# A helical minibinder for a Paenibacillus FeS cluster biogenesis protein

The target is an FeS cluster biogenesis domain-containing protein from Paenibacillus, and the sequence used here may be a single domain of it.

Target sequence: MSVSIEVTPGAEEALRRKLDGPSGEAGYIKLIYDTDGCGCAVNGVPALWLVRERGSCDEELPNNASLPMLIDRHQTVFYEERMKLDSGAIAGSFVLSSPQQIYSTHVICSDRRTASEAFLEEE

Starting binder, 75 residues: QLLKYISKKFYKKVLKFGMKKLKKLYKNLDNKENKKKYEKTAKTIKILHRLFQTASNAKKLLIVIIFYIILKFYV

The two are predicted to dock like this:
């Protein structure tokens, strides 16, 4: 079960701008599926996290833009094989979809490079 | 209202159980039997997730119970 993501030019520009922020050194863009923060109607919410380090379950997420993207290998069960990331209606937001469904129209990219997120990777 | 809350809470626990099983199997994918079980478990979780997203609230609890049994006893 391999997955890949097509990143549109607008989404690529927005992500590269985020990567170049104050923490500006090496980092990754991790696609996560957040099951803890979802509301009544949604059982999980995709999000993008900027992280400094690759976690033990993280694998490269192939993409057309040569972006340093990661995905938790086990979370691929939540997605179709080919995904698309587009810029959203509001600056700083994104749309994540596949030919089969729209996962979210309001994906947020959060910079987690200044926190020890790997340390908090327990249940 | 209560049924919806209970269904979602149980779903999260079953999902967590399934993901933990995937991680355990992943530690030894060189074993052909474990690779087969990993793929089967992953497919089962994917189907559970799709059904839980689309099913009526009345059916959600039943779906989660069935898939828990499948994940625990049949994969």
């Amino acid at each position: 079960m391999s997955v890949s993501i097509e990143v549109t030019p607008g989404a690529e520009e927005a992500l590269r701008r985020k990567l170049d922020g104050p923490s500006g050194e090496a980092g990754y863009i991790k696609l996560i599926y957040d099951t803890d923060g979802c509301g009544c109607a949604v059982n999980g919410v995709p999000a993008l996290w900027l992280v400094r380090e690759r976690g033990s379950c993280d694998e490269e997420l192939p993409n057309n833009a040569s972006l340093p993207m990661l995905i938790d290998r086990h979370q691929t069960v939540f997605y179709e094989e080919r995904m698309k990331l587009d810029s959203g209606a509001i600056a700083g937001s994104f749309v994540l979809s596949s030919p089969q469904q729209i996962y979210s129209t309001h994906v947020i990219c959060s910079d987690r490079r200044t926190a020890s997120e790997a340390f908090l990777e327990e249940e | 209202q209560l049924l919806k809350y209970i269904s979602k809470k149980f779903y999260k626990k079953v999902l967590k159980f399934g993901m933990k099983k995937l991680k355990k199997l992943y530690k030894n994918l060189d074993n052909k039997e474990n690779k087969k079980k990993y793929e089967k478990t992953a497919k089962t979780i994917k189907i559970l997730h799709r059904l839980f997203q689309t099913a009526s609230n009345a059916k959600k609890l039943l779906i989660v119970i069935i898939f828990y049994i499948i994940l625990k006893f049949y994969v």

The site includes a short target helix, Arg73 to Phe78, followed by Tyr79 and Glu80, along with nearby strands and a loop stretch from Thr35 to Asn43. It mixes aromatic and aliphatic side chains with charges and exposed backbone. The minibinder meets it with helices 1 and 2.

The structures and binding outcomes below all come from computation, and none has been measured. Each variant is made from, and compared with, the working design, meaning the best one so far.

## 1. A42V

Binder Ala42, in helix 2, only grazes target Val77. With valine in its place, predicted affinity falls, so alanine stays. The valine does rest against Val77, a reminder that added contact need not help. One possible cost is its branching at the beta carbon, which suits a helix less well than alanine's methyl group.

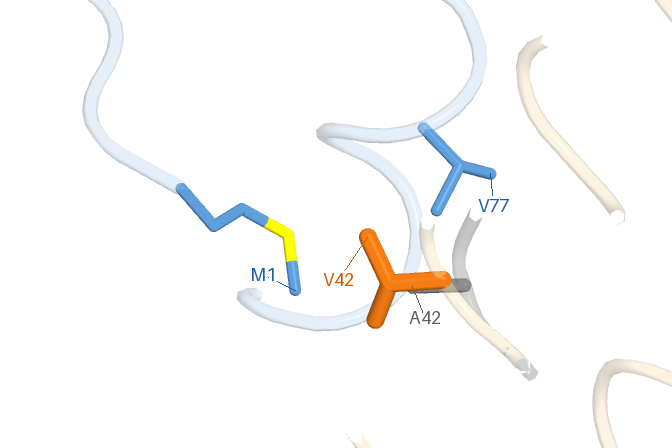
A42V beside target Met1 and Val77, with the old side chain gray, the new one orange and target residues blue. Dashes in these pictures mark polar contacts in a single prediction; only those that persist from model to model count as bonds in the text.

## 2. R50Y

Arg50, in the binder's helix 2, forms a salt bridge with target Glu80. Predicted affinity falls with tyrosine, and the replacement is dropped. Tyr50 finds no lasting partner on the target, so the lost charge pair is the likely cause.

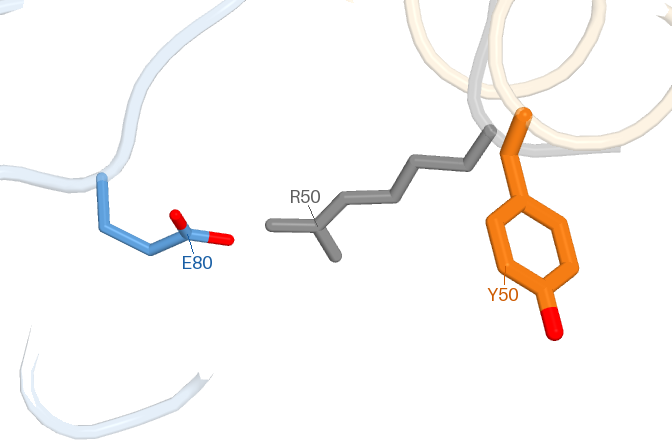
R50Y with target Glu80.

## 3. Y26Q

In helix 1, binder Tyr26 hydrogen-bonds to target Glu59 and lies against Arg73 and His74. Glutamine brings a large fall in predicted affinity, and tyrosine is retained. The variant cannot be placed reliably on the target, leaving its contacts unknown. Glutamine can hydrogen-bond too, so what it lacks may be a broad ring to lay against arginine and histidine.

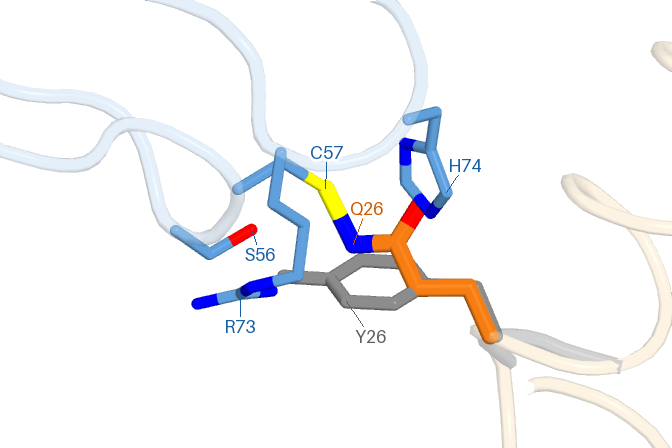
Y26Q near target Cys57, Arg73 and His74, with the old binder laid onto the new pose.

## 4. K4A

Binder Lys4, early in helix 1, has no consistent contact with the target. Alanine leaves predicted affinity about level and is not adopted. It makes no lasting contact either, which fits a position outside the interface.

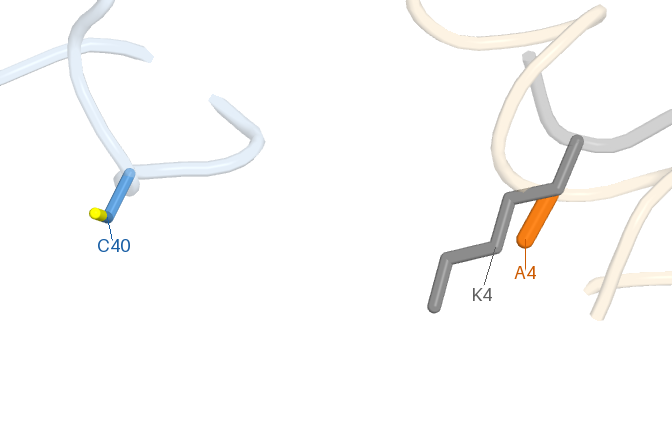
K4A with target Cys40.

## 5. K46Y

From helix 2, binder Lys46 leans on target Val77 and hydrogen-bonds to the backbone of Tyr79. Predicted affinity falls sharply with tyrosine, so lysine remains. The modelled complex is too uncertain to show new contacts. Lysine offers a slim, flexible chain tipped with a hydrogen-bond donor, and a rigid ring may not fit the same space.

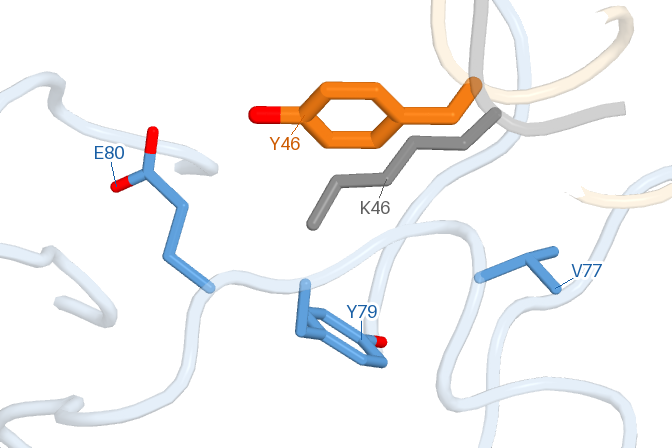
K46Y among target Val77, Tyr79 and Glu80.

## 6. Y11L and L15T

Two binder residues in helix 1 change together: Tyr11, which brushes target Asn43, and Leu15, which sits against target Phe78. Predicted affinity falls, and neither replacement is kept. No dependable binding arrangement emerges. Small, polar threonine may cover Phe78 poorly, but its effect cannot be separated from that of Y11L.

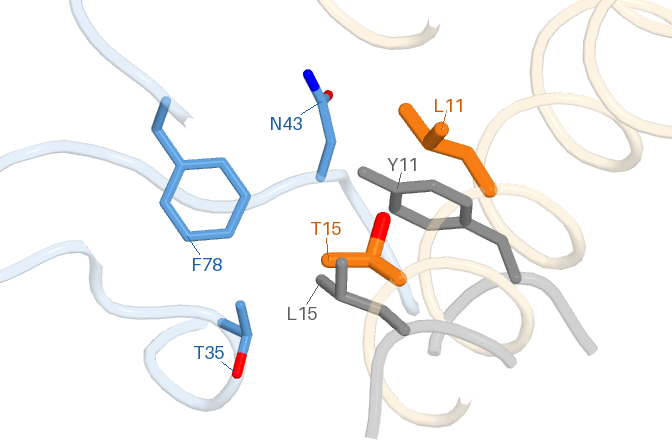
Y11L and L15T with target Thr35, Asn43 and Phe78.

## 7. A42F

Binder Ala42, with its glancing contact to target Val77, now becomes phenylalanine. Predicted affinity rises, and A42F enters the working design. The ring lies against target Met1 and Thr76 as well as Val77. It probably covers a largely nonpolar patch that alanine and valine are too short to span, and does so without valine's branching next to the backbone.

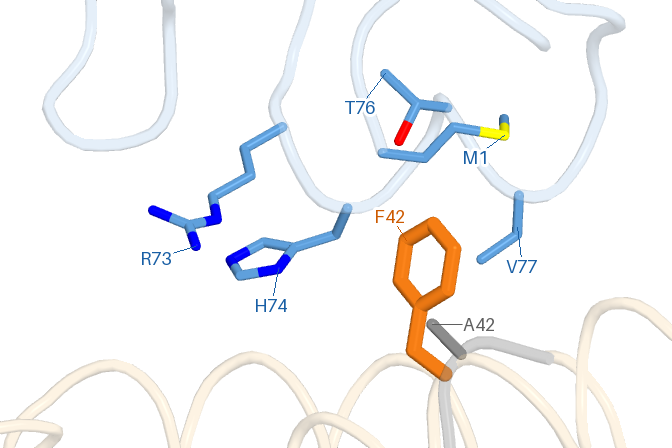
A42F with target Met1, His74, Thr76 and Val77.

## 8. K23R

Binder Lys23, in helix 1, rests against target His74. Arginine makes little difference to predicted affinity, so lysine stays. Arg23 keeps the His74 contact and adds a salt bridge to target Asp72, while binder Gln53 gains a hydrogen bond to target Gln101. Such polar pairings may only just repay the cost of shedding water.

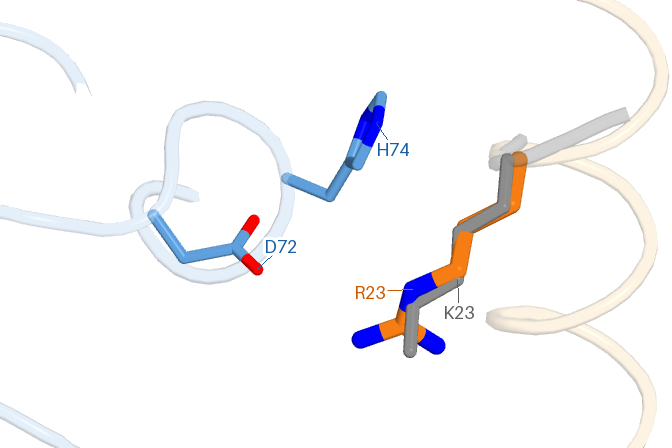
K23R beside target Asp72 and His74.

## 9. Y38R and F42Q

In helix 2, binder Tyr38 both touches and hydrogen-bonds to target His74, while binder Phe42 covers target Met1, Thr76 and Val77. With arginine and glutamine in their places, predicted affinity falls steeply, and the working design keeps both rings. The variant's position on the target is uncertain. Trading aromatic surface for flexible polar chains plausibly loosens the fit, though each replacement's share is unknown.

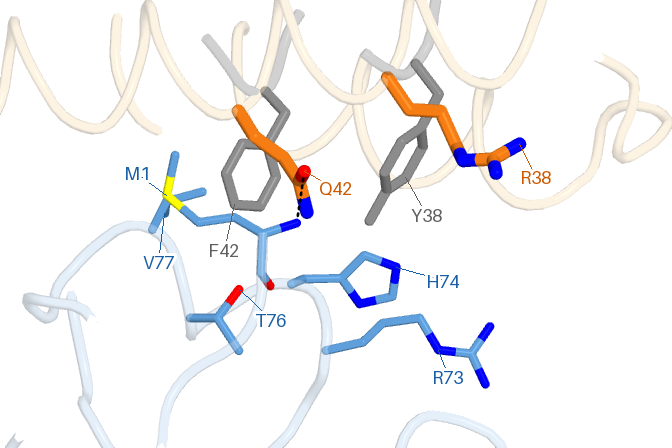
Y38R and F42Q with target Met1, His74, Thr76 and Val77.

## 10. Y26R and F42V

In the working design, Tyr26 lies along target Arg73 and His74, and Phe42 meets target Met1, Thr76 and Val77. The double replacement causes a large fall in predicted affinity and is discarded. No trustworthy model of its contacts results. Arginine might repel target Arg73, and valine lacks phenylalanine's reach; either or both could be responsible.

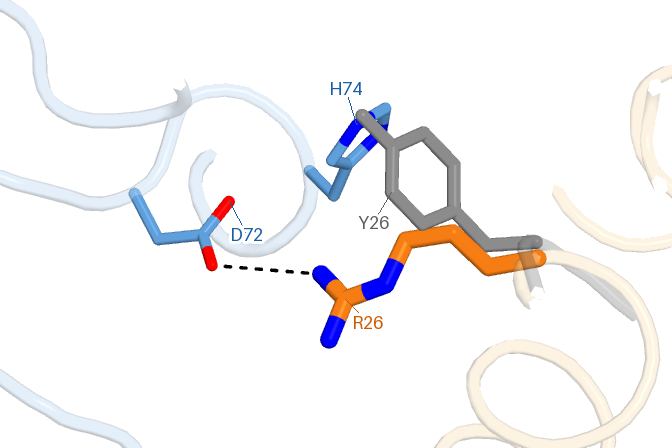
Y26R near target Asp72 and His74, with the old binder superimposed on the new pose.

## 11. K23Q

Glutamine removes the charge of binder Lys23, which touches target His74. Predicted affinity holds roughly steady, and the working design is unchanged. Gln23 touches target Cys57 instead. Elsewhere, binder Lys8 gains a hydrogen bond to the backbone of target Cys40, and binder Met19 loses contact with target Gln75. A positive charge at position 23 appears dispensable.

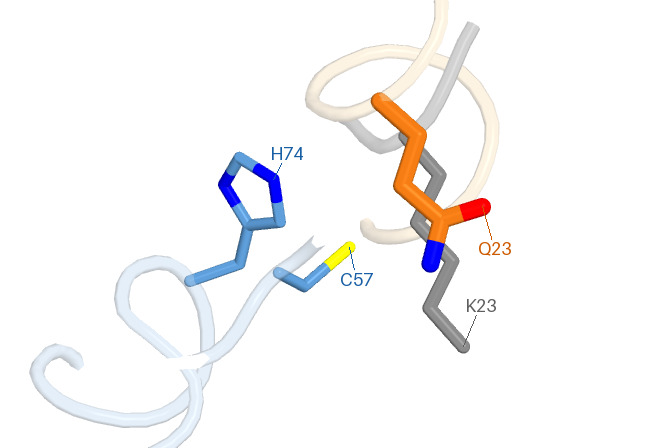
K23Q with target Cys57 and His74.

## 12. L15I

Binder Leu15, against target Phe78, is exchanged for its isomer isoleucine. This raises predicted affinity, and L15I joins A42F in the working design. Ile15 has the same partner, so the contacts alone do not explain the gain. Its different branching may fit the Phe78 ring more closely.

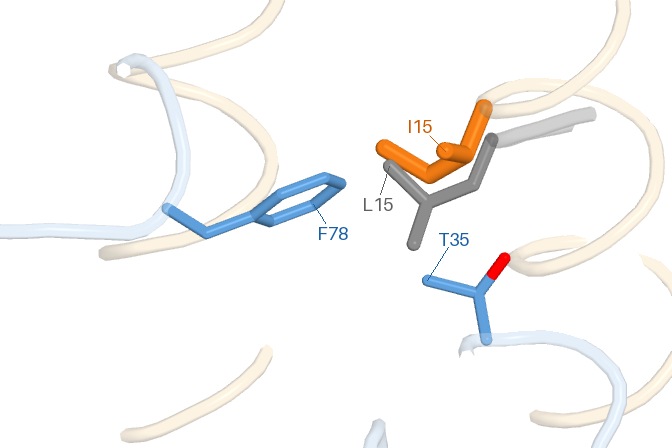
L15I near target Thr35 and Phe78.

## 13. K23R

With Ile15 in place, binder Lys23 touches target Cys57 and His74. Arginine again leaves predicted affinity about the same and is not carried forward. It bridges to target Asp72 and still meets His74, but binder Tyr26 loses a hydrogen bond to target Arg73, and binder Lys46 parts from target Met1. The gains and losses may cancel.

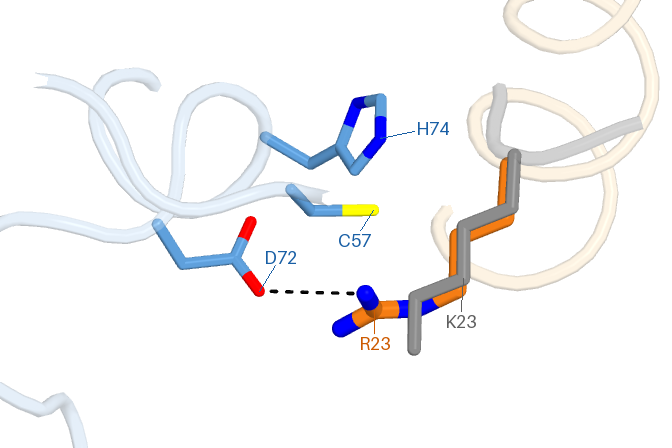
K23R with target Cys57, Asp72 and His74.

## 14. K8R

Binder Lys8, in helix 1, skims the target loop at Cys40, Ala41 and Val42. Predicted affinity hardly moves with arginine, so the variant is set aside. Arg8 hydrogen-bonds to the backbone of Cys40 and Ala41 and rests on Ala41. Binder Tyr5 also reaches target Cys40, and binder Lys12 bonds to the backbone of target Gly39. Holding a loop and long side chains still may cost about as much as these contacts return.

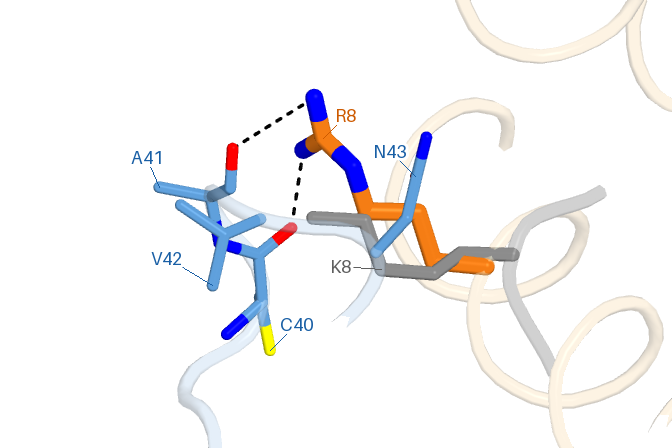
K8R along target Cys40, Ala41, Val42 and Asn43.

## 15. I47T

Binder Ile47 lies in helix 2 without a regular target partner. With threonine, predicted affinity is essentially unchanged, and isoleucine stays. Thr47 does not engage the target either. Binder Met19, Lys23 and Lys46 lose contact with target Phe78, Cys57 and Met1, respectively, which suggests that those particular contacts contribute little.

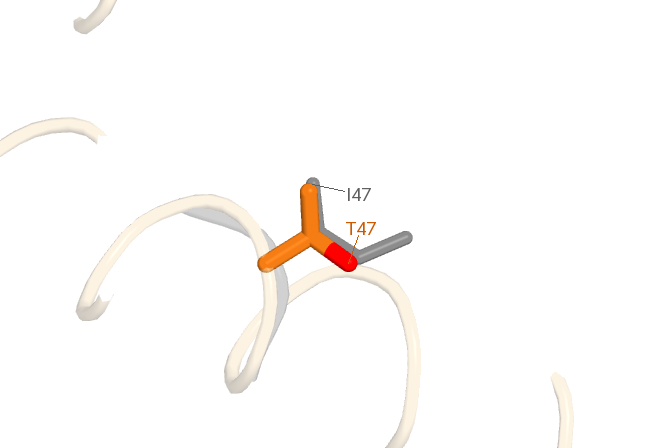
I47T, with no target residue close enough to draw.

## 16. Y38Q

Binder Tyr38, which lies against target His74 and hydrogen-bonds to it, is now replaced alone. Predicted affinity falls a long way, and tyrosine is retained. Gln38 makes no stable target contact. Binder Arg50 gains packing against target Glu80, while binder Lys23 and Lys46 lose target Cys57 and Met1. Those same losses are tolerated in variant 15, pointing to the missing tyrosine and histidine pairing as the likely cause.

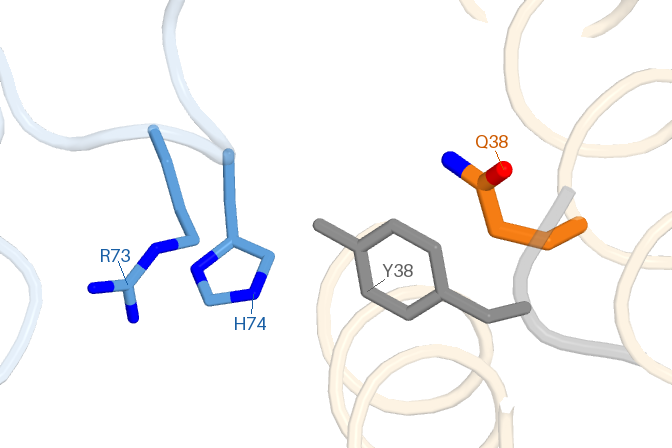
Y38Q beside target Arg73 and His74.

## 17. K8R and L29R

Arginine replaces both binder Lys8, which lightly touches target Cys40, Ala41 and Val42, and binder Leu29, a loop residue with no persistent target contact. Predicted affinity rises, and both replacements pass into the working design.

Arg8 now lies along those target residues and hydrogen-bonds to the backbone of Gly39. Arg29 has no regular target partner, and binder Lys46 loses its contact with target Val77. Because K8R alone is neutral on the same design, L29R seems to contribute, either by itself or together with Arg8. The contacts do not reveal how.

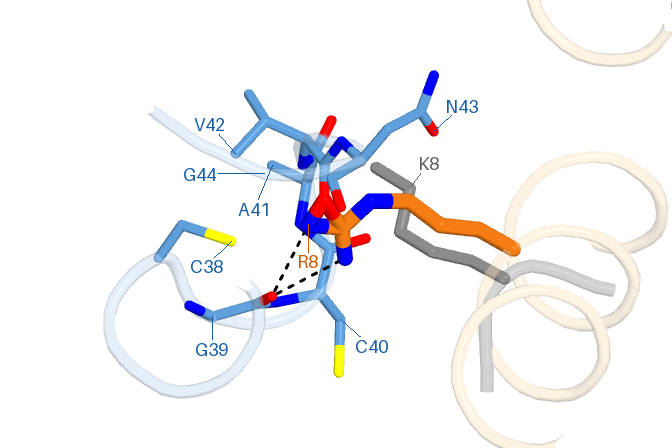
K8R beside the target stretch from Cys38 to Gly44.

## 18. F42L

Binder Phe42, spanning target Met1, Thr76 and Val77, becomes leucine. Predicted affinity falls, so phenylalanine stays. Leu42 still meets Met1 and Val77 but misses Thr76. Added contacts from binder Lys12 to target Asn43, and from binder Lys46 to target Val77, do not compensate. Being hydrophobic is apparently not enough here, and the ring's size or flatness probably matters.

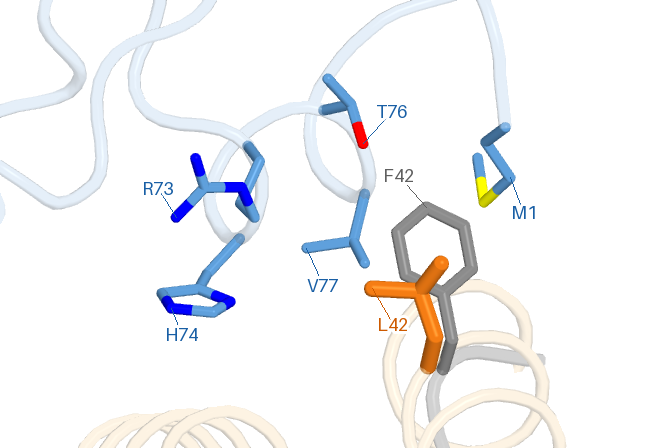
F42L with target Met1, Thr76 and Val77.

## The final design

The best design overall is variant 17, carrying K8R, L15I, L29R and A42F. Its predicted affinity is far above that of the starting binder, and its interface is modelled with confidence.

Final sequence: QLLKYISRKFYKKVIKFGMKKLKKLYKNRDNKENKKKYEKTFKTIKILHRLFQTASNAKKLLIVIIFYIILKFYV

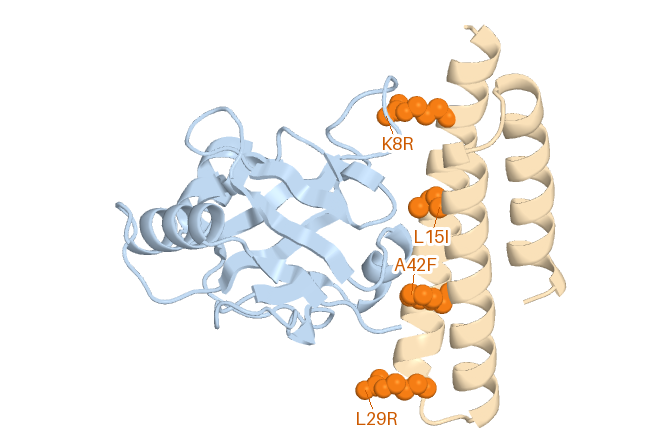
The whole final complex, with the target pale blue, the binder pale orange and side chains that differ from the start as orange spheres.

## What this target wants from a binder

The predictions favor aromatic and nonpolar side chains around the target's short helix. Binder Tyr26 and Tyr38 meet target His74, and glutamine at either position is very costly. Phenylalanine is the best residue tried at binder position 42, covering target Met1, Thr76 and Val77, and isoleucine is preferred to leucine at position 15, against target Phe78. Binder Met19, Leu22, Ile45 and His49 complete this surface, though no variant tests them.

Just beyond that helix, the predictions favor long, positively charged binder residues: Lys46 for the backbone of target Tyr79, and Arg50 for target Glu80. Binder Arg8 lies along the target loop, but a predicted gain appears only when Arg29 accompanies it. Binder positions 4, 23 and 47 tolerate the replacements tried.

The predictions argue against exchanging the interface rings for flexible polar chains, using valine or leucine at position 42, or putting tyrosine at 46 or 50. They also caution against choosing a replacement just because it adds a salt bridge or hydrogen bond, since several such additions leave predicted affinity about where it was.